# Substitutions in a minibinder against a DUF4352 domain-containing protein from Labrys

Target sequence: MKRLFARAVVAAGLVLAIATPSMAEEAARVAYQGSVQTSIPAGVTVIVKKITVGEDATVVSLVASFDSRQTNRVNLNDINAFLDIGGDQKLSLRQPEDNPYLIIQNGQSMDGELVFPGRLPADAGEVRLVFNNGNAGDDLNAPGLTLKIPVKAQ

Starting binder sequence: MEYTLDGYRFRVDERDGRRYLYNLDDDEDEPFSMNFSVPADNPDIEDIVEGALRSFARANGVPYRRR

Co-folded model of the target and the binder:
């Protein structure tokens, strides 16, 4: 018995480790949807539209507007913002790369998402979004603003 | 004194040496959206009220009309 070697060069033997595309595997939980809002004397109004809780981050969808006859811009993140989730626990804002201090020019708004690494507990009842903690709401440069968000466990 | 912005109603009251701006829309499921005070003798109070009402109108996408 003679073995014949057929020379077929088919270079399809690339064992690709399948680089599975990174997928959002987990469905995000919607912890809040609405239009809770507050205004402060410095001329800032914030509306929270939605809170989405993912595997490793809590995302707040909001509008922040600034109008003033006293100054031309405001820094809404001079002291880093956080979500107060109760029990002395806070989720700190990951500063946005394009606007780390949440600067708003006079007569404009920003509409977007703020990312807070960590997970809002499913049994949270009320969450506080805090900007410039400890500053007065009439601070012309870096006003304080707190927004209480009625998050219900369902 | 009341202000109207596209169906929203606001009231300015004075109590104990302070001026209060209230949003008269009451939604028990949502926090009151504009309820703050400044000293009644603040020389910038008209500009403060103007800015607060303008920023509310901008954020809510409504026209700013005070009259």
């Amino acid at each position: 018995m003679k073995r014949l070697f057929a020379r077929a060069v088919v270079a399809a033997g690339l064992v690709l480790a399948i680089a599975t595309p990174s997928m959002a595997e987990e469905a995000a939980r919607v912890a809040y949807q609405g239009s809770v809002q507050t205004s402060i004397p410095a001329g800032v109004t914030v509306i929270v539209k939605k809170i989405t809780v993912g595997e490793d981050a809590t995302v707040v969808s909001l509008v922040a507007s600034f109008d003033s006859r006293q100054t031309n811009r405001v820094n809404l993140n001079d002291i880093n913002a956080f979500l107060d989730i109760g029990g002395d626990q806070k989720l700190s804002l990951r500063q946005p790369e394009d606007n780390p201090y949440l600067i708003i020019q006079n007569g404009q708004s920003m509409d977007g998402e703020l990312v807070f690494p960590g997970r809002l507990p499913a049994d949270a009842g009320e969450v506080r979004l805090v900007f410039n903690n400890g500053n007065a709401g009439d601070d012309l440069n870096a006003p304080g603003l707190t927004l209480k968000i009625p998050v219900k466990a369902q | 004194m009341e202000y109207t912005l596209d169906g929203y109603r606001f009231r300015v009251d004075e109590r104990d040496g302070r001026r209060y701006l209230y949003n008269l829309d009451d939604d028990e499921d949502e926090p009151f959206s504009m309820n703050f005070s400044v000293p009644a003798d603040n020389p910038d109070i008209e500009d403060i009220v103007e800015g607060a009402l303008r920023s509310f109108a901008r954020a809510n996408g409504v026209p700013y009309r005070r009259r």

All structures and binding effects described here are inferred by computation, not observed in experiments.

## Design 1: S33L

The predicted effect of S33L on affinity is negligible, and the starting binder remains the current lead. Ser33, in a binder loop, only grazes the target's Gln37, Thr38 and Ser39. Leucine brushes Gln37 alone, and the binder's Met34 loses its packing against Ser39, so the added hydrophobic surface apparently finds little to bury against.

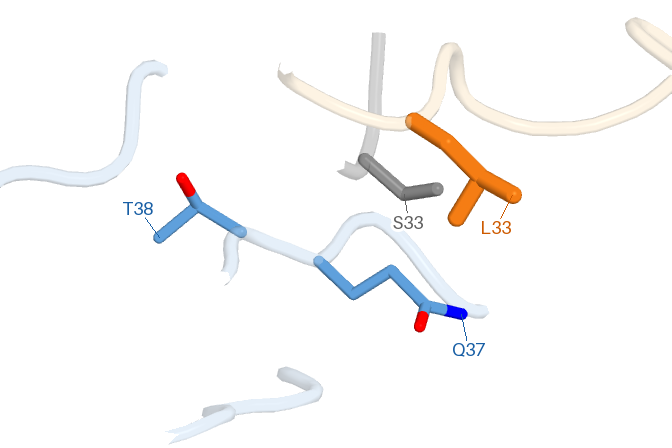
S33L beside the target's Gln37 and Thr38, with the old side chain in gray, the new one in orange and target residues in blue. In every panel, a dashed line is a polar contact in that particular model; some don't hold up in repeat predictions, and the text doesn't count them.

## Design 2: I48Y

Compared with the current lead, the binder carrying I48Y shows a gain in predicted affinity and becomes the new lead. Ile48, in the binder's first helix, packs only against the target's Pro41. Tyrosine keeps that contact, reaches the target's Gln70, Asp138 and Leu140, and hydrogen-bonds to the Asp138 backbone. The binder's Asp47 also meets Gln70, while its Phe36 and Ser55 lose packing against the target's Ile40 and Asp67, respectively. A long aromatic side chain with a polar tip seems well suited to bridging these target loops.

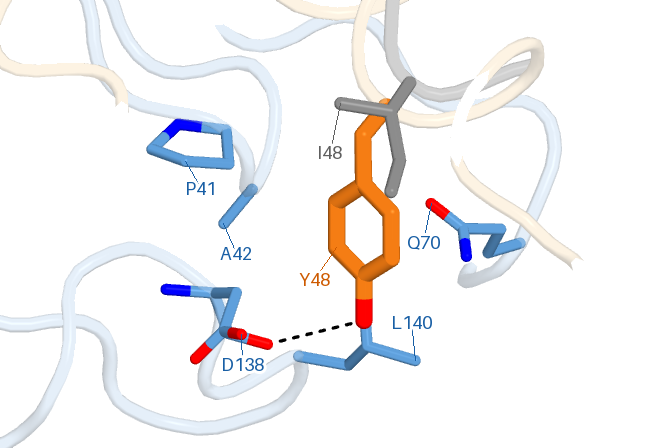
I48Y with the target's Pro41, Gln70, Asp138 and Leu140.

## Design 3: S55K

S55K is expected to weaken binding greatly. Ser55, on the same binder helix, sits against the target's Gly43 and Val44, hydrogen-bonds to Thr45 and the Gly43 backbone, and bonds to Ser65 through its own backbone. With lysine, no reliable binding arrangement emerges. A long, charged side chain probably cannot fit where serine lies so close to the target's strands.

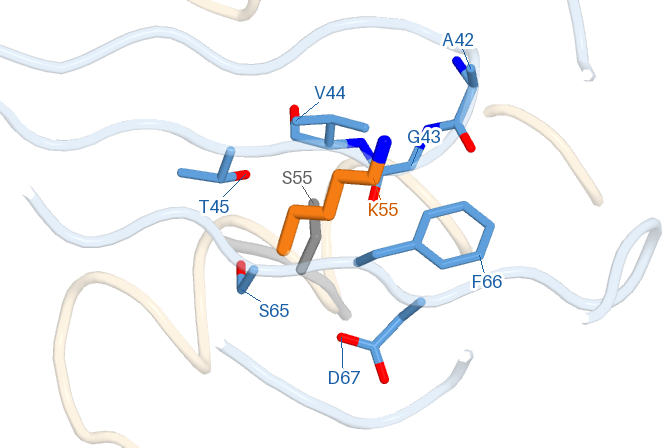
S55K overlaid on the earlier design's pose, with the target's Gly43, Val44, Thr45 and Ser65.

## Design 4: Y48T and S55D

The predicted effect of Y48T with S55D is strongly detrimental, and the binder again cannot be placed reliably on the target. Threonine is presumably too short to span the target loops that Tyr48 reaches, while aspartate brings a charge into the snug site of the binder's Ser55. Either substitution could account for the loss.

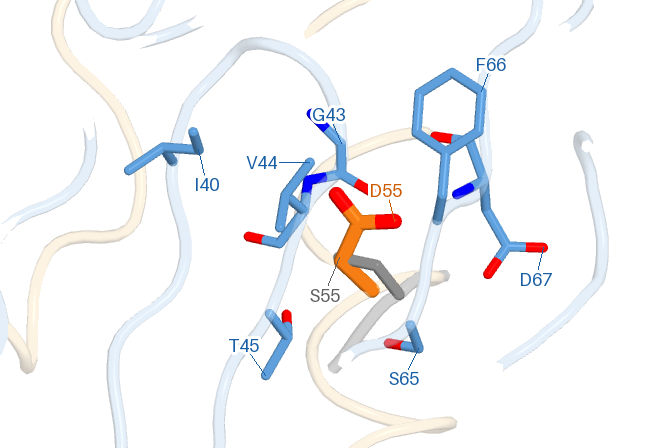
S55D overlaid on the earlier design's pose, with the target's Gly43, Thr45, Ser65 and Asp67.

## Design 5: R58H

Relative to the current lead, the binder carrying R58H loses predicted affinity. From the binder helix, Arg58 lies across the target's Ser65, Asp67 and Gly107 to Ser109, forming a salt bridge with Asp67 and a hydrogen bond to the Gly107 backbone. Histidine keeps most of the packing and hydrogen-bonds to Asp67, but loses the salt bridge, the bond to Gly107 and the contact with Ser109. Arginine's length and positive charge both appear useful here.

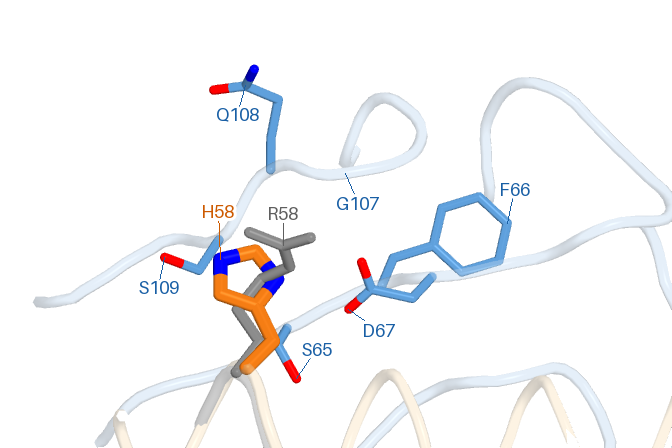
R58H with the target's Ser65, Asp67, Gly107, Gln108 and Ser109.

## Design 6: V38W

V38W is expected to weaken binding substantially. Val38, in the binder's fourth strand, packs against the target's Pro41 and Asp138, whereas tryptophan retains only Pro41. The binder's Phe36 gains contacts with the target's Ser39 and Ile40, suggesting that the bulky indole shifts the strand into a less favorable fit.

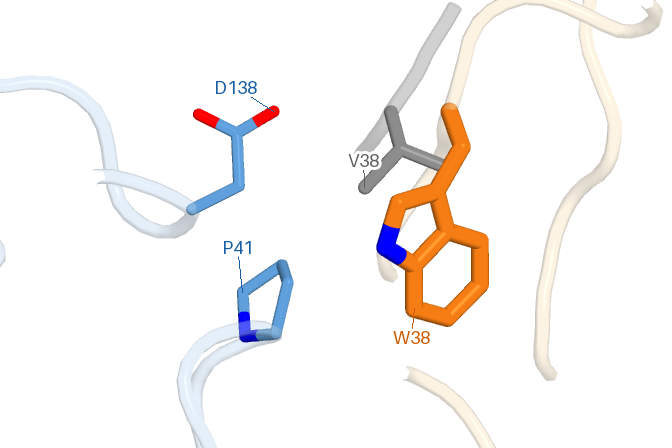
V38W with the target's Pro41 and Asp138.

## Design 7: N60F

The modelled effect of N60F on affinity is detrimental. Asn60, in the binder helix, hydrogen-bonds to the target's Gln37, and phenylalanine replaces this bond with packing against the target's Gln37 and Ile47. The binder's Ser55 gains contact with the target's Phe66, but Tyr48 loses its bond to the target's Asp138 backbone. The extra packing seems not to repay the lost polar interactions.

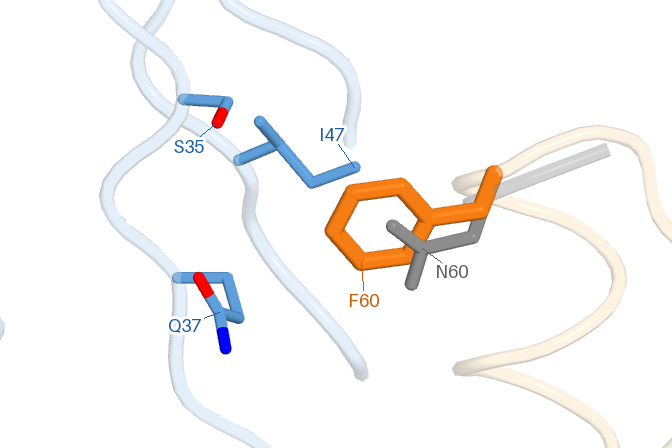
N60F with the target's Gln37 and Ile47.

## Design 8: N35T

Against the current lead, the binder carrying N35T shows lower predicted affinity. Asn35, in a binder loop, uses its backbone to hydrogen-bond with the target's Thr38 and the Ser39 backbone, and it packs against Ile40. Threonine loses these interactions and only grazes the target's Pro41. Asparagine tolerates backbone conformations that many residues disfavor, so the substitution may draw the loop away from the target strand.

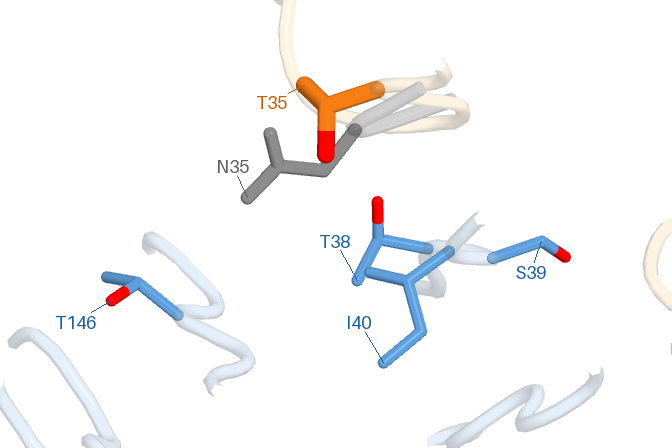
N35T with the target's Thr38, Ser39 and Ile40.

## Design 9: S33A and N35Y

Together, S33A and N35Y are expected to weaken binding sharply. The binder's Ala33 makes no lasting contact, and Tyr35, like threonine, gives up the backbone bonds and merely brushes the target's Pro41. The binder's Phe32 and Ser37 gain contacts with the target's Thr38 and Asp138, respectively, while its Val38 leaves Pro41. The loop appears to rearrange, though the two substitutions cannot be judged separately.

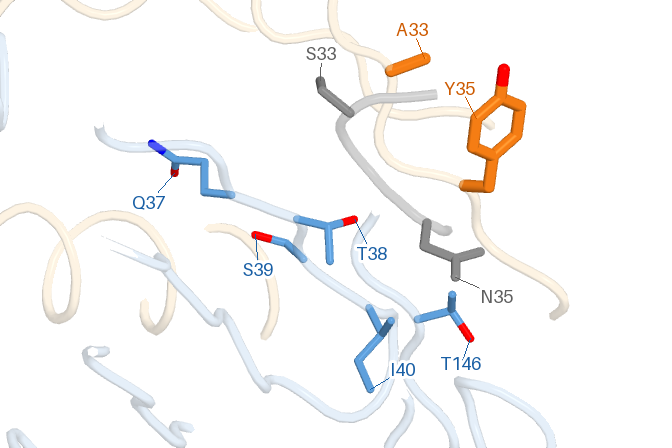
S33A and N35Y with the target's Gln37, Thr38, Ser39 and Ile40.

## Design 10: Y48W

The predicted effect of Y48W is strongly detrimental. Tryptophan still packs against the target's Pro41, Asp138 and Leu140 and adds Ala42, but it loses the hydrogen bond to the Asp138 backbone. Both it and the binder's Asp47 also lose contact with the target's Gln70. Aromatic bulk alone therefore seems insufficient, and tyrosine's shape and hydroxyl probably matter.

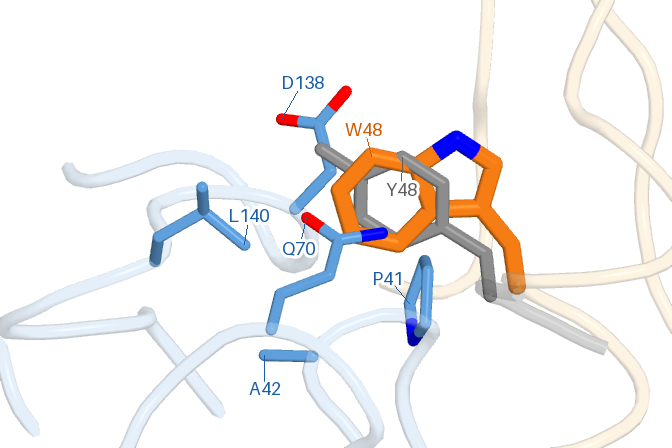
Y48W with the target's Pro41, Ala42, Gln70, Asp138 and Leu140.

## Design 11: S33G and F36L

Compared with the current lead, the binder carrying S33G and F36L shows a large loss of predicted affinity. The contacts reveal little: Gly33 still grazes the target's Ser39, and Leu36, in the binder's fourth strand, packs against the target's Pro41 as phenylalanine does. A more flexible loop or the missing aromatic ring could be responsible.

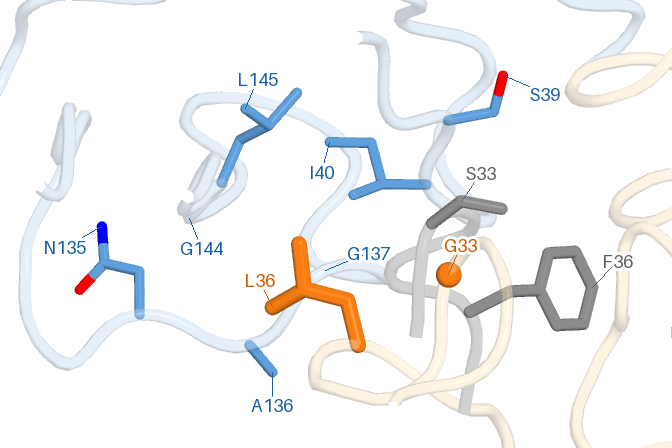
S33G and F36L, with the old binder overlaid on the new pose, near the target's Ser39, Ile40 and Asn135 to Gly137.

## Design 12: P31A and D44H

P31A with D44H is expected to weaken binding greatly. Both lie in binder loops, where position 31 has no persistent target contact and position 44 only brushes the target's Gln70, before and after substitution. However, the binder's Tyr48 loses its bond to the target's Asp138 backbone and its packing against Leu140. The harm may thus be indirect, and it cannot be assigned to either substitution.

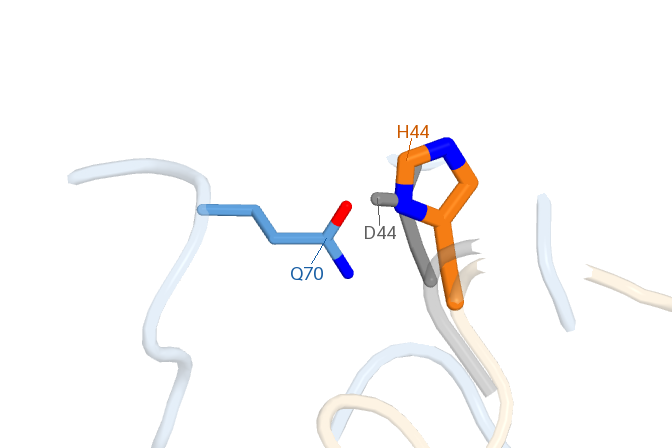
D44H beside the target's Gln70.

## Design 13: F32V and R66P

The predicted effect of F32V with R66P is beneficial, and this design becomes the current lead. In the binder loop, Phe32 grazes the target's Thr38, and valine grazes both Gln37 and Thr38. Position 66, near the binder's C-terminus, makes no lasting contact as either residue. These small differences do not explain the gain, and neither substitution is tested alone.

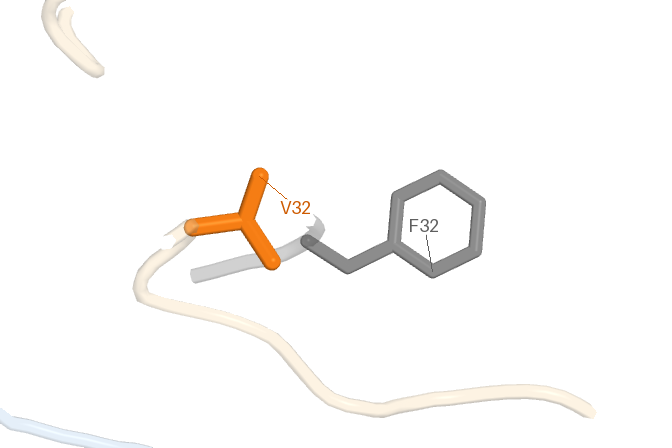
F32V, with no target residue near enough to be drawn.

## Design 14: F36L and F56Y

Relative to the current lead, the binder carrying F36L and F56Y shows much lower predicted affinity. Leu36 keeps its contact with the target's Pro41, while Tyr56, in the binder helix, retains a backbone bond to the target's Thr45 and adds packing against Gln37. The binder's Ser33, which in the lead pairs backbone to backbone with the target's Ser39, loses that bond. F36L is common to this design and Design 11, which casts suspicion on it without isolating it.

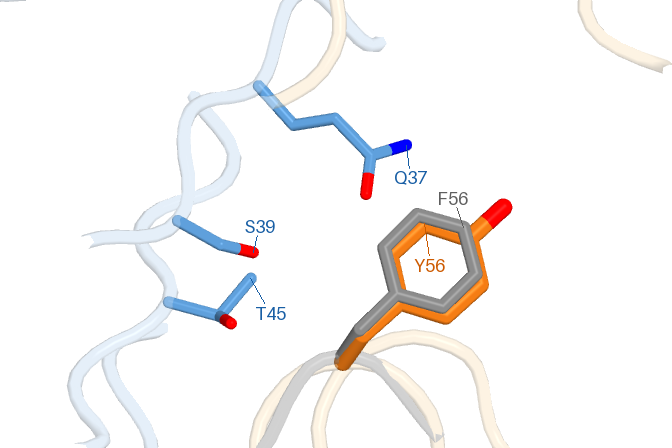
F56Y with the target's Gln37, Ser39 and Thr45.

## Design 15: S33Q

S33Q is expected to weaken binding. Glutamine gives up the backbone pairing of the binder's Ser33 with the target's Ser39. It instead bonds through its backbone to the target's Thr38 and reaches Lys148, packing against it and hydrogen-bonding to its backbone. The binder's Phe56 also gains contact with the target's Gln37, but these additions apparently count for less than the original strand pairing.

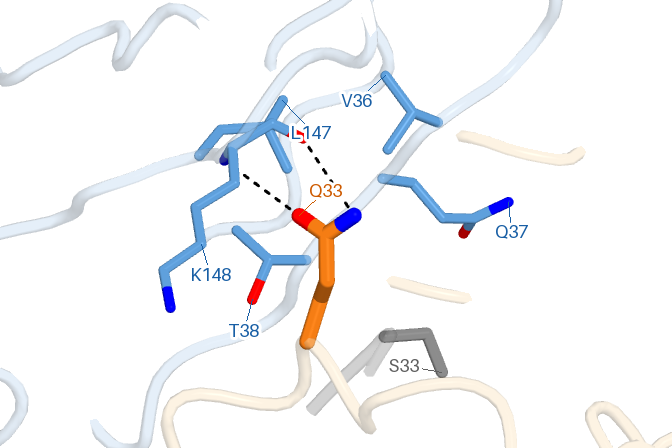
S33Q with the target's Gln37, Thr38 and Lys148.

## Design 16: D6G and P63E

Essentially no effect on affinity is predicted for D6G with P63E, and the current lead is retained. Both positions lie in binder loops and make no persistent target contact before or after substitution, consistent with the neutral result.

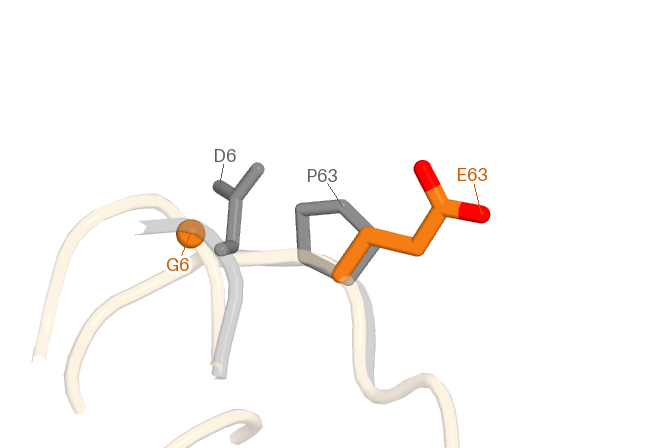
D6G and P63E, with no target residue near enough to be drawn.

## Design 17: E30Y

Against the current lead, the binder carrying E30Y shows a large drop in predicted affinity. Glu30, in a binder loop, has no lasting target contact, whereas tyrosine packs against the target's Pro150. This added contact does not explain the loss, which may instead reflect a change in the loop's conformation or charge.

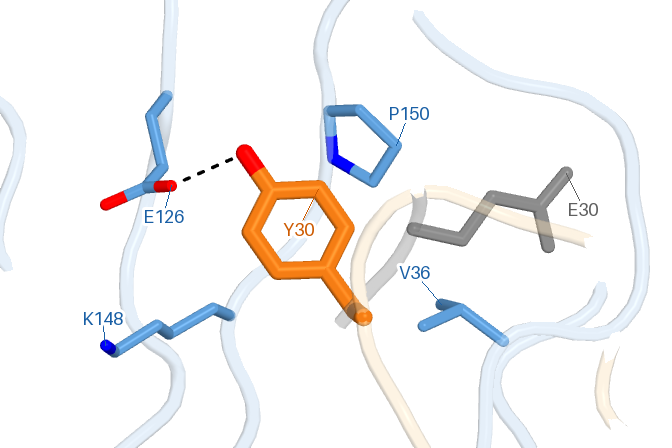
E30Y with the target's Val36, Lys148 and Pro150.

## Design 18: E30Y and N35D

E30Y with N35D is expected to weaken binding, though less severely than E30Y alone. The binder's Tyr30 now only brushes the target's Ser35. The binder's Asp35 keeps the backbone pairing with the target's Ser39 and adds a backbone bond to Thr38, while its Ser33 bonds to the target's Gln37 backbone. Aspartate, close to asparagine in shape, seems to preserve the loop and partly offset E30Y, but it is not tested alone.

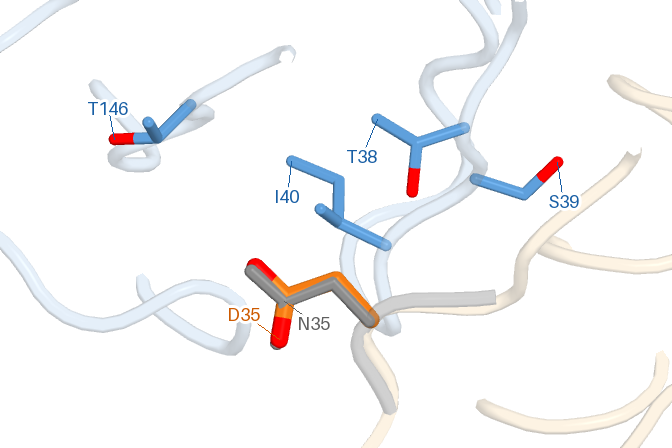
N35D with the target's Thr38, Ser39 and Ile40.

## Design 19: R54A

No appreciable effect on affinity is predicted for R54A, so the current lead stands. Arg54, in the binder helix, packs against the target's Asp67 without forming a salt bridge, and alanine maintains the contact. Unlike Arg58, this arginine appears to contribute little through its length or charge.

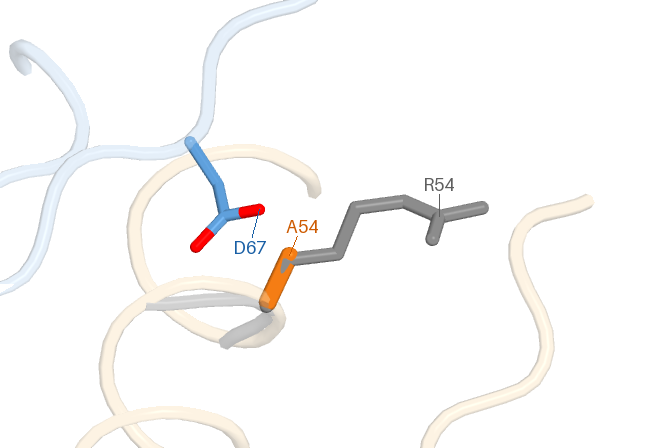
R54A beside the target's Asp67.

## The resulting binder

The best design overall is Design 13, which carries I48Y, F32V and R66P. Its interface is modelled with confidence, and it is predicted to bind far better than the starting binder.

Final binder sequence: MEYTLDGYRFRVDERDGRRYLYNLDDDEDEPVSMNFSVPADNPDIEDYVEGALRSFARANGVPYRPR

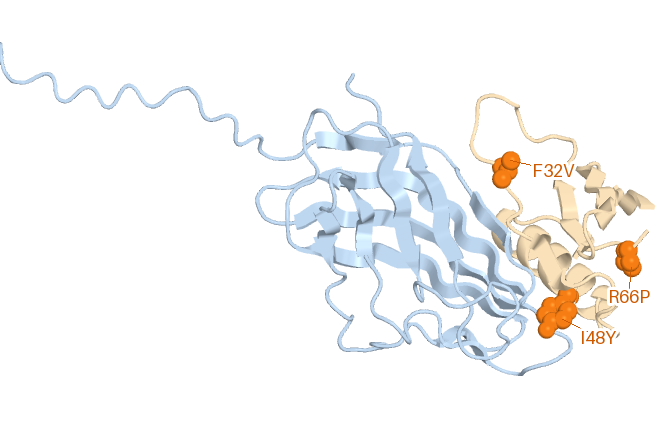
The whole final complex, with the target in pale blue, the binder in pale orange and side chains that differ from the start as orange spheres.

## What the target asks of a binder

The predictions favor a helix laid across the target's strands, with distinct chemistry at each contact. Binder position 48 favors tyrosine, which packs against the target's Pro41 and Leu140 and bonds to the Asp138 backbone. Position 55 favors a small hydroxyl side chain beside the target's Gly43 and Thr45, position 58 an arginine paired with the target's Asp67, and position 60 a polar partner for the target's Gln37. The binder's Asp47 and Glu50 form salt bridges with the target's Arg69, and its Ala59 packs against the target's Thr45 and Ile47, although none of these is varied.

Beside the helix, the predictions favor a binder loop whose backbone pairs with the target's Ser39, as Ser33 and Asn35 do, followed by Phe36 and a compact Val38 against the target's Pro41. Val32 and Pro66 are favored as a pair, for reasons that remain unclear. Binder position 54 tolerates alanine, and positions 6 and 63 tolerate the joint change tested.

The predictions argue against tryptophan at binder positions 38 and 48, lysine and possibly aspartate at 55, histidine at 58, threonine at 35, glutamine at 33, and the aromatic residues tried at 30 and 60. Above all, they caution against trading established hydrogen bonds for additional packing.